Mutating an antibody Fv against an Xcc1710-like protein

The target is an Xcc1710-like domain-containing protein from Burkholderiales.

Target sequence (residues unprefixed): MKFQLDEPQGGNSISRHDARGVWVNGQPHTASVLVPWKGEVVAWPPSRFEELQPAHFEAIKALNPELVVFGSGARLRFPSPALWRGLVEARIGFEVMDLAAACRTYNVLASEGRNVLAALLIEG

Starting Fv (heavy chain H: and light chain L:, each numbered sequentially): VH: EVQLVESGGGLIQPGGSLRLSCSASEFKIRLAAMTWVRQAPGKGLEWVSIIRIAGYSKYADSVKGRFSISRDDSRNTLYLQMNSLRAEDTAVYYCARRGPGGDGTFSYDTLDIWGQGTMVTVSS VL: QSALTQPPSASGSPGQSVTISCTGTRSDIEDLFFLSWYQQHPGKAPKLIISEYSKRPSGVPARFSGSKSGNRASLTVSGLQTEDEADYYCSSIEFDSRITVFGTGTKVTVL

Structure prediction before any mutation:
Amino acid sequence: MKFQLDEPQGGNSISRHDARGVWVNGQPHTASVLVPWKGEVVAWPPSRFEELQPAHFEAIKALNPELVVFGSGARLRFPSPALWRGLVEARIGFEVMDLAAACRTYNVLASEGRNVLAALLIEG
Amino acid sequence: EVQLVESGGGLIQPGGSLRLSCSASEFKIRLAAMTWVRQAPGKGLEWVSIIRIAGYSKYADSVKGRFSISRDDSRNTLYLQMNSLRAEDTAVYYCARRGPGGDGTFSYDTLDIWGQGTMVTVSS
Amino acid sequence: QSALTQPPSASGSPGQSVTISCTGTRSDIEDLFFLSWYQQHPGKAPKLIISEYSKRPSGVPARFSGSKSGNRASLTVSGLQTEDEADYYCSSIEFDSRITVFGTGTKVTVL
């Protein structure tokens, strides 16, 4: 039996977001996080958009998502493709949006059974 | 079979308006980035517009302010509203899906499924 | 909208090989990282034949191959057949905007 394939809800959901952070599975996160479809929510080091480095996106490959939904914070900002090019090389999709849209999009994709990961930049 | 079918082309006078439709089958357009590409008679392919999963869109400079891309997720249909049409807008218009389209077999930024096109002729 | 540069035409006899170049002329299309090739027969929609420089989707004959070197990519059609007579387009993306750009197109004629 394959445990991950049989879970109907995927395991994670983003229930709330505001200026202070996001709530994943009812738990508040006030710093940047990676929210995989299944498994633990992972702390994500960057705290400002300008601090993004390729290594931050390379760390996502180990979680093996089909698609990354990147929330750039309160405003839509596009990270240089050089930062996430490694994801595309690994056949991982990459979509950029503001934090609010990322939370909504994550929930829709996860509820449809997609192996989505939300990479949420929370600037505090 | 995953398919895209365009409709709504025809003959229109300069300054007129026309709305193109693109019906998708066997995948949900809300889960994919969708694109319009056009080809003037005897000419090459020209990108026109994209709508991404989160719902924002971009346009070629040649159509900005005149064309509007949208989708109706409940009807699984993509639209291109074309206003203030000009003779140089005469082309076959294709809709295309930008991968991954949910099956994971193609790279993220390719156009893996195309419709057969609909002809728009702008002539007085 | 920017174009990638391709030769306007190429030709060969059945059984020969034809190679088409695609060259990026702008810095925002570095290394042609997101490069694909499309085949278009007259009156038909384009069809994806190569993705990620060299990968063939299911159903594309092995005689189609792609490669790249820096900002230059190549499509080779070996063992040329009459049905390979078509227009061929390379495609990539603008670096910052991720907007699709198409090459100028190459008409392949089978003699």

Every structure and every effect on binding reported here comes from computation, not experiment.

1. What does L:F33Y do in CDR-L1? Prediction: The candidate underperforms the starting design, our first baseline, in silico. L:F33 rests against the target's R85, V88 and E89. Tyrosine adds only a hydroxyl, but the model cannot place this candidate reliably, so its contacts offer no explanation.

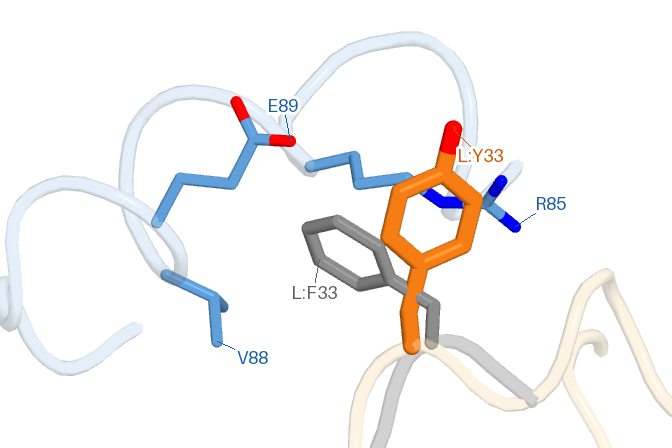
L:F33Y is overlaid on the earlier pose, with the old side chain gray, the new one orange, and target residues R85, V88 and E89 blue. These views use one predicted model apiece and draw its polar contacts as dashes; the text counts only contacts that most of the models share.

2. How does the same swap fare next door, as L:F34Y? Prediction: Predicted binding is essentially unchanged, and the baseline stays. The phenylalanine touches W84 and V88, whereas tyrosine keeps V88 and hydrogen-bonds to the backbone of I92. The new bond may simply offset the lost packing.

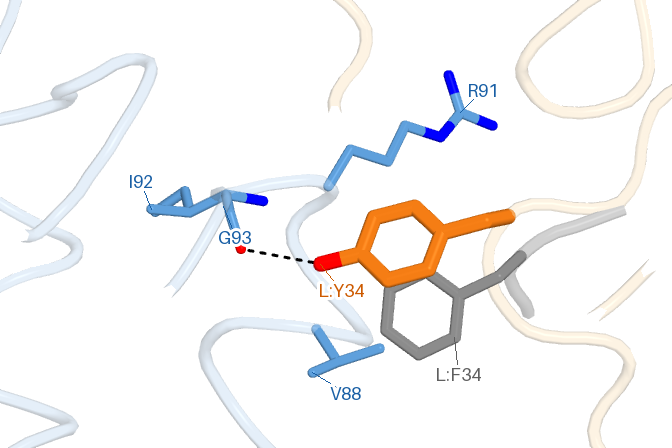
L:F34Y is shown in the new pose beside V88, R91, I92 and G93.

3. What happens with H:I53F+H:Y56F in CDR-H2? Prediction: The pair is predicted to weaken binding. In the baseline, H:I53 lies against E95, and H:Y56 against L76 and M97. One mutation adds bulk beside a target strand and the other removes a hydroxyl. No dependable pose emerges, and neither can be singled out.

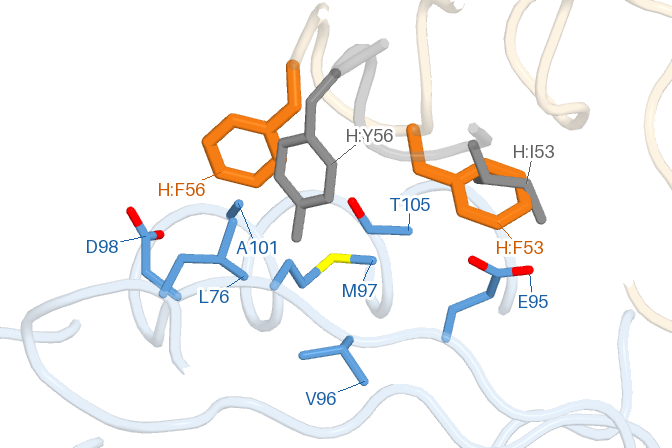
H:I53F+H:Y56F appears with nearby target residues including L76, E95 and M97.

4. Does shortening an acidic side chain with L:E30D matter? Prediction: This candidate is less likely to bind, by the model. L:E30 in CDR-L1 has no consistent target contact, and the mutant's placement is uncertain, so the contacts leave the result unexplained.

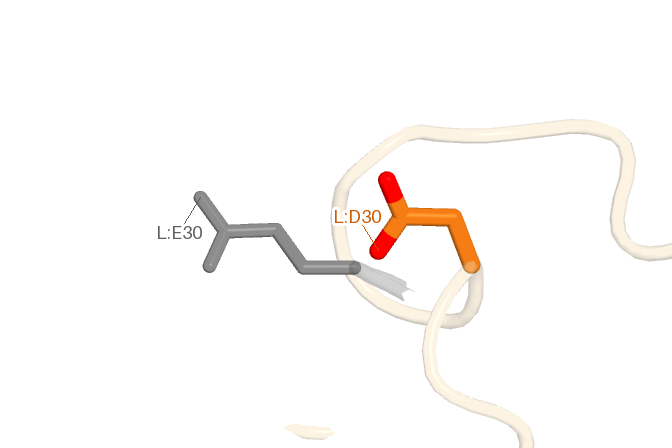
L:E30D is shown with no target residue near enough to draw.

5. What follows from H:P100T in CDR-H3? Prediction: Predicted binding is improved, and the candidate becomes the baseline. Proline only grazes G93 and R114, and threonine adds equally faint contacts with L67 and E95. These hardly explain the gain, though replacing a rigid ring with a small polar side chain may let the loop settle differently.

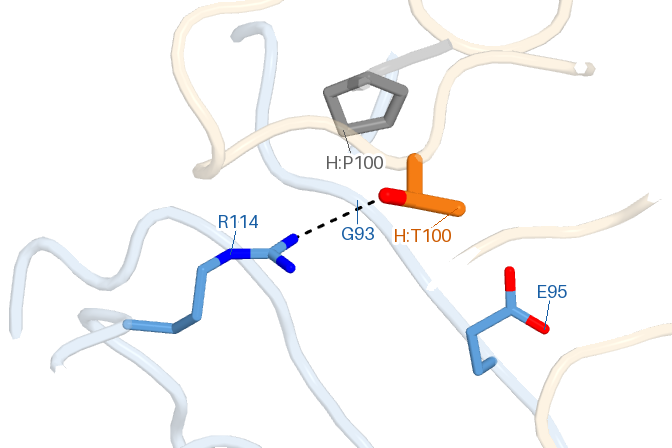
H:P100T is drawn with G93, E95 and R114.

6. How does H:Y56N+L:D31I compare? Prediction: It is a far poorer predicted binder. In the current baseline, H:Y56 lies against L76 and M97 and hydrogen-bonds to the D98 backbone, while L:D31 in CDR-L1 forms a salt bridge with R85. The candidate has no reliable pose. Losing the aromatic ring, the negative charge or both could be responsible.

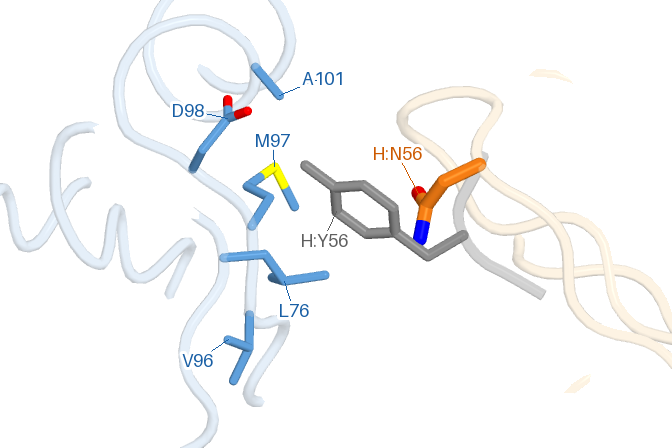
H:Y56N is shown near L76, M97 and D98.

7. What does L:F33Y do now that H:P100T is present? Prediction: It again underperforms in silico. L:F33 here contacts R85 and V88. Tyrosine keeps V88 but trades R85 for packing and a hydrogen bond with E89, while H:L31 gains contact with V108. The added contacts apparently do not repay the cost of accommodating a hydroxyl.

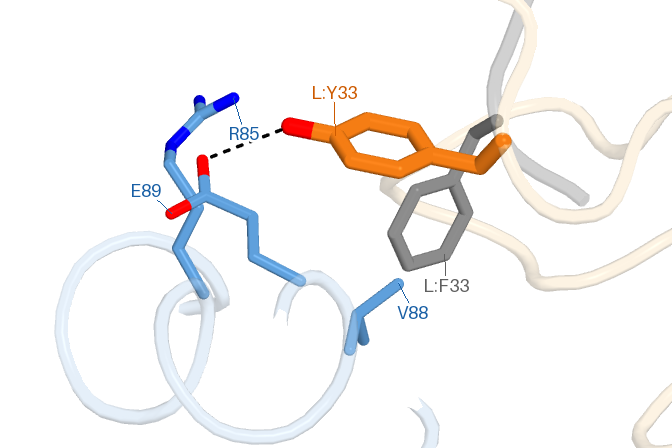
L:F33Y is shown in the new pose with R85, V88 and E89.

8. And an acid at that position, L:F33D? Prediction: Predicted binding is greatly reduced. Aspartate could in principle pair with R85, but it cannot cover V88 as a ring does, and the model finds no convincing pose. Together with the tyrosine results, this suggests that the helical patch prefers a wholly nonpolar partner.

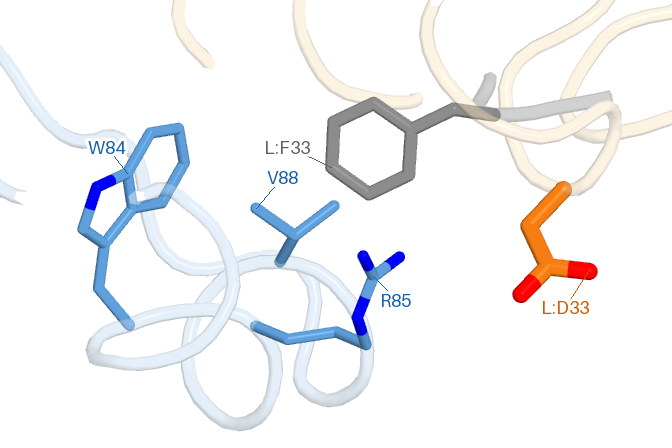
L:F33D appears beside W84, R85 and V88.

9. What is the effect of H:L31F in CDR-H1? Prediction: The model makes this candidate much less likely to bind. Leucine touches E112, and phenylalanine extends to V108 and L109 as well. The broader contact does not explain the loss, although a large, rigid ring might crowd this target helix.

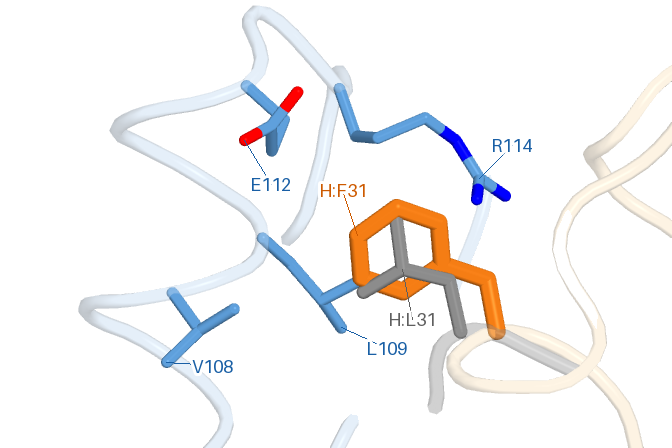
H:L31F is drawn with V108, L109, E112 and R114.

10. How does H:A54V fare in CDR-H2? Prediction: It is predicted to weaken binding sharply. Alanine's methyl group sits against M97, and the valine candidate cannot be placed with confidence. A plausible reading is that this spot has no room for a branched side chain.

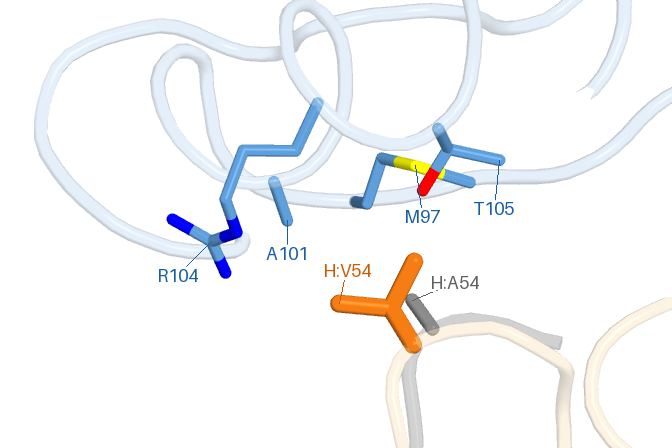
H:A54V is overlaid on the earlier pose near M97, A101, R104 and T105.

11. What about H:A33N in CDR-H1? Prediction: It outperforms the baseline in silico and is carried forward. Alanine makes no lasting contact, whereas asparagine reaches E95 and hydrogen-bonds to it. An amide donor suits that strand's carboxylate, which probably accounts for the gain.

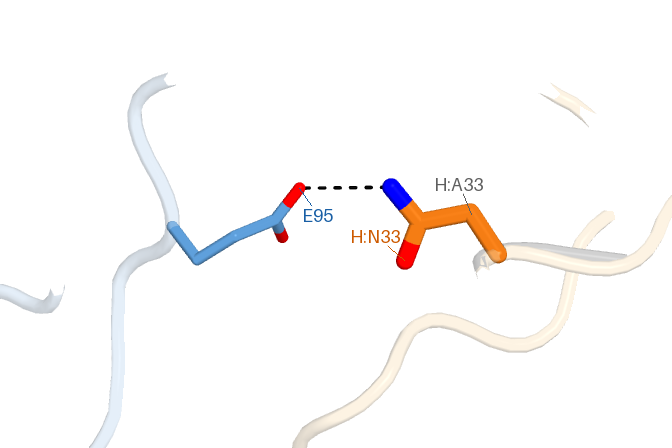
H:A33N is shown with E95.

12. What comes of H:L31G+H:G102R, in CDR-H1 and CDR-H3? Prediction: This is a better predicted binder, and both mutations join the baseline. H:L31 had contacted V108, L109 and E112, while glycine instead makes a backbone hydrogen bond to R114. H:G102 had its own backbone bond to R114. The arginine replacing it lies along E66 and R91, hydrogen-bonds to N64 and the A90 backbone, and pairs backbone to backbone with R91. Its long, polar side chain seems suited to these target loops, but the two mutations' shares cannot be separated.

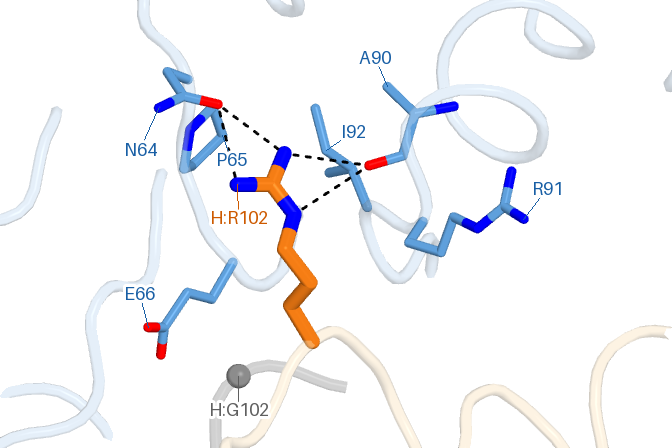
H:G102R is shown in the new pose among residues including N64, E66, A90 and R91.

13. Does L:F95L+L:D96E in CDR-L3 make a difference? Prediction: Predicted binding stays about level, and the pair is not kept. Leucine retains the phenylalanine's contacts with P81 and R85 and adds W84. Glutamate rests on P81, which aspartate only brushed. In this pairing, an aliphatic side chain seems able to stand in for the ring.

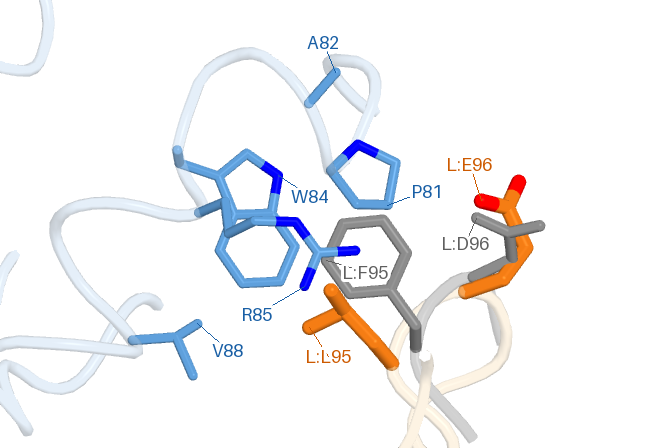
L:F95L+L:D96E is drawn with P81, A82, W84, R85 and V88.

14. What does L:F34L do in CDR-L1? Prediction: The candidate is about as likely to bind, by the model, so the baseline stands. L:F34 now contacts V88 and R91, and leucine keeps only R91. The salt bridge from L:D31 to R85 also disappears, suggesting that neither lost contact is essential here.

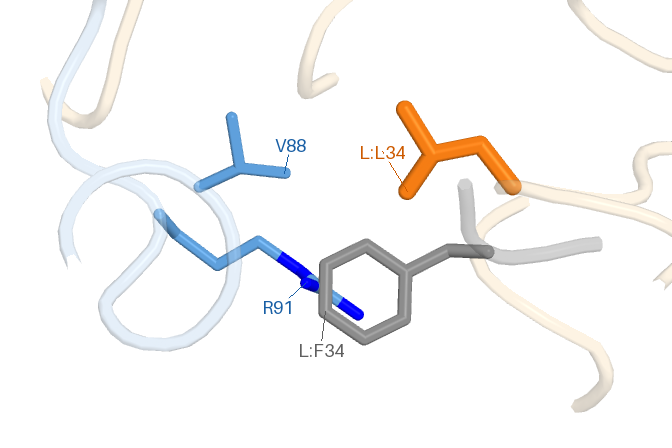
L:F34L appears beside V88 and R91.

15. How does H:Y108V in CDR-H3 compare? Prediction: It roughly matches the baseline in silico and is not adopted. Tyrosine spans V88, R91 and I92, while the smaller valine reaches only R91. Elsewhere, L:F33 picks up contact with R85, which may compensate.

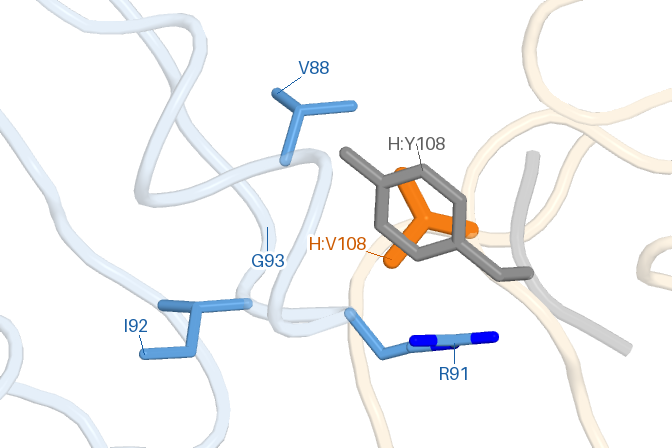
H:Y108V is shown with V88, R91, I92 and G93.

16. What happens with H:K28F+H:R30V in CDR-H1? Prediction: Predicted binding is reduced. Both original residues form salt bridges with E112, and H:R30 also lies against V108. The new phenylalanine contacts the target's F3 instead, and valine scarcely reaches E112. Losing both positive partners of that glutamate is the likely cause, though neither mutation is tested alone.

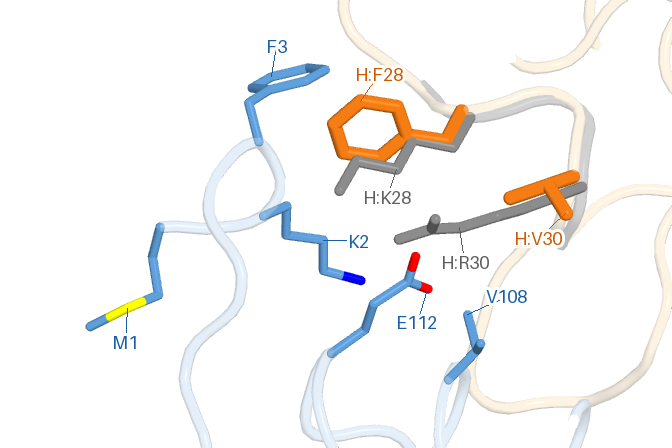
H:K28F+H:R30V is drawn with target residues including F3, V108 and E112.

17. What is the effect of H:R102H in CDR-H3? Prediction: The candidate is a much poorer predicted binder. Histidine loses the arginine's contacts with N64, E66, A90 and R91 and merely skims R114. Shorter and mostly uncharged, it probably cannot bridge these loops, which points to an important role for H:R102 in this baseline.

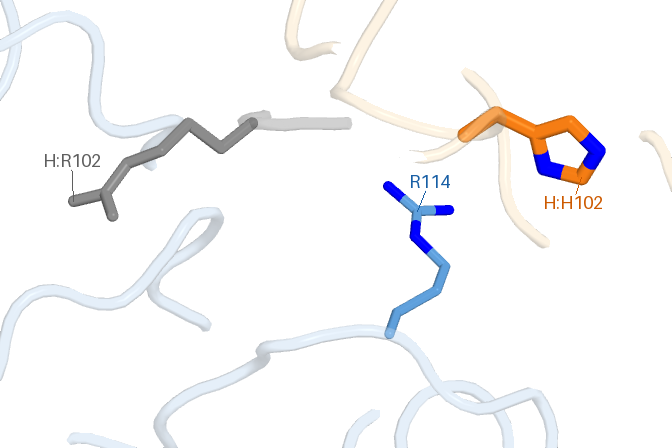
H:R102H is shown in the new pose with R114.

The best design overall is candidate 12, which carries H:L31G+H:A33N+H:P100T+H:G102R and an unchanged light chain. It is a far better predicted binder than the start, and its interface is modelled with confidence.

Final sequence: VH: EVQLVESGGGLIQPGGSLRLSCSASEFKIRGANMTWVRQAPGKGLEWVSIIRIAGYSKYADSVKGRFSISRDDSRNTLYLQMNSLRAEDTAVYYCARRGTGRDGTFSYDTLDIWGQGTMVTVSS VL: QSALTQPPSASGSPGQSVTISCTGTRSDIEDLFFLSWYQQHPGKAPKLIISEYSKRPSGVPARFSGSKSGNRASLTVSGLQTEDEADYYCSSIEFDSRITVFGTGTKVTVL

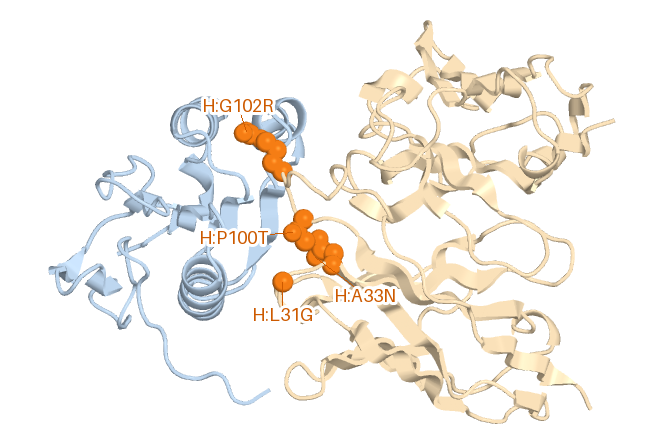
The whole final complex shows the target in pale blue and the binder in pale orange, with side chains that differ from the start as orange spheres.

What does this target want from a binder? The predictions favor polar heavy-chain partners for its charged surface. These include a long arginine at H:102 for N64, E66 and R91, and positive charges at H:28 and H:30 for E112. E95 takes a hydrogen bond from H:N33 and a salt bridge from H:R52. In the final model, R114 hydrogen-bonds with H:T100 and the backbone of H:G31.

Around that network, the predictions favor keeping closely fitted packing residues: L:F33 on V88, the small H:A54 on M97, H:I53 against E95, and H:Y56 on L76 and F78, though the last two are changed only in double mutants. L:34, L:95 and H:108 appear more tolerant, accepting smaller nonpolar side chains without a predicted gain.

The predictions argue against extra bulk at H:31 or H:54, a hydroxyl or acid at L:33, histidine at H:102, aspartate at L:30, and removing both charges that face E112. Added contacts alone do not ensure better predicted binding.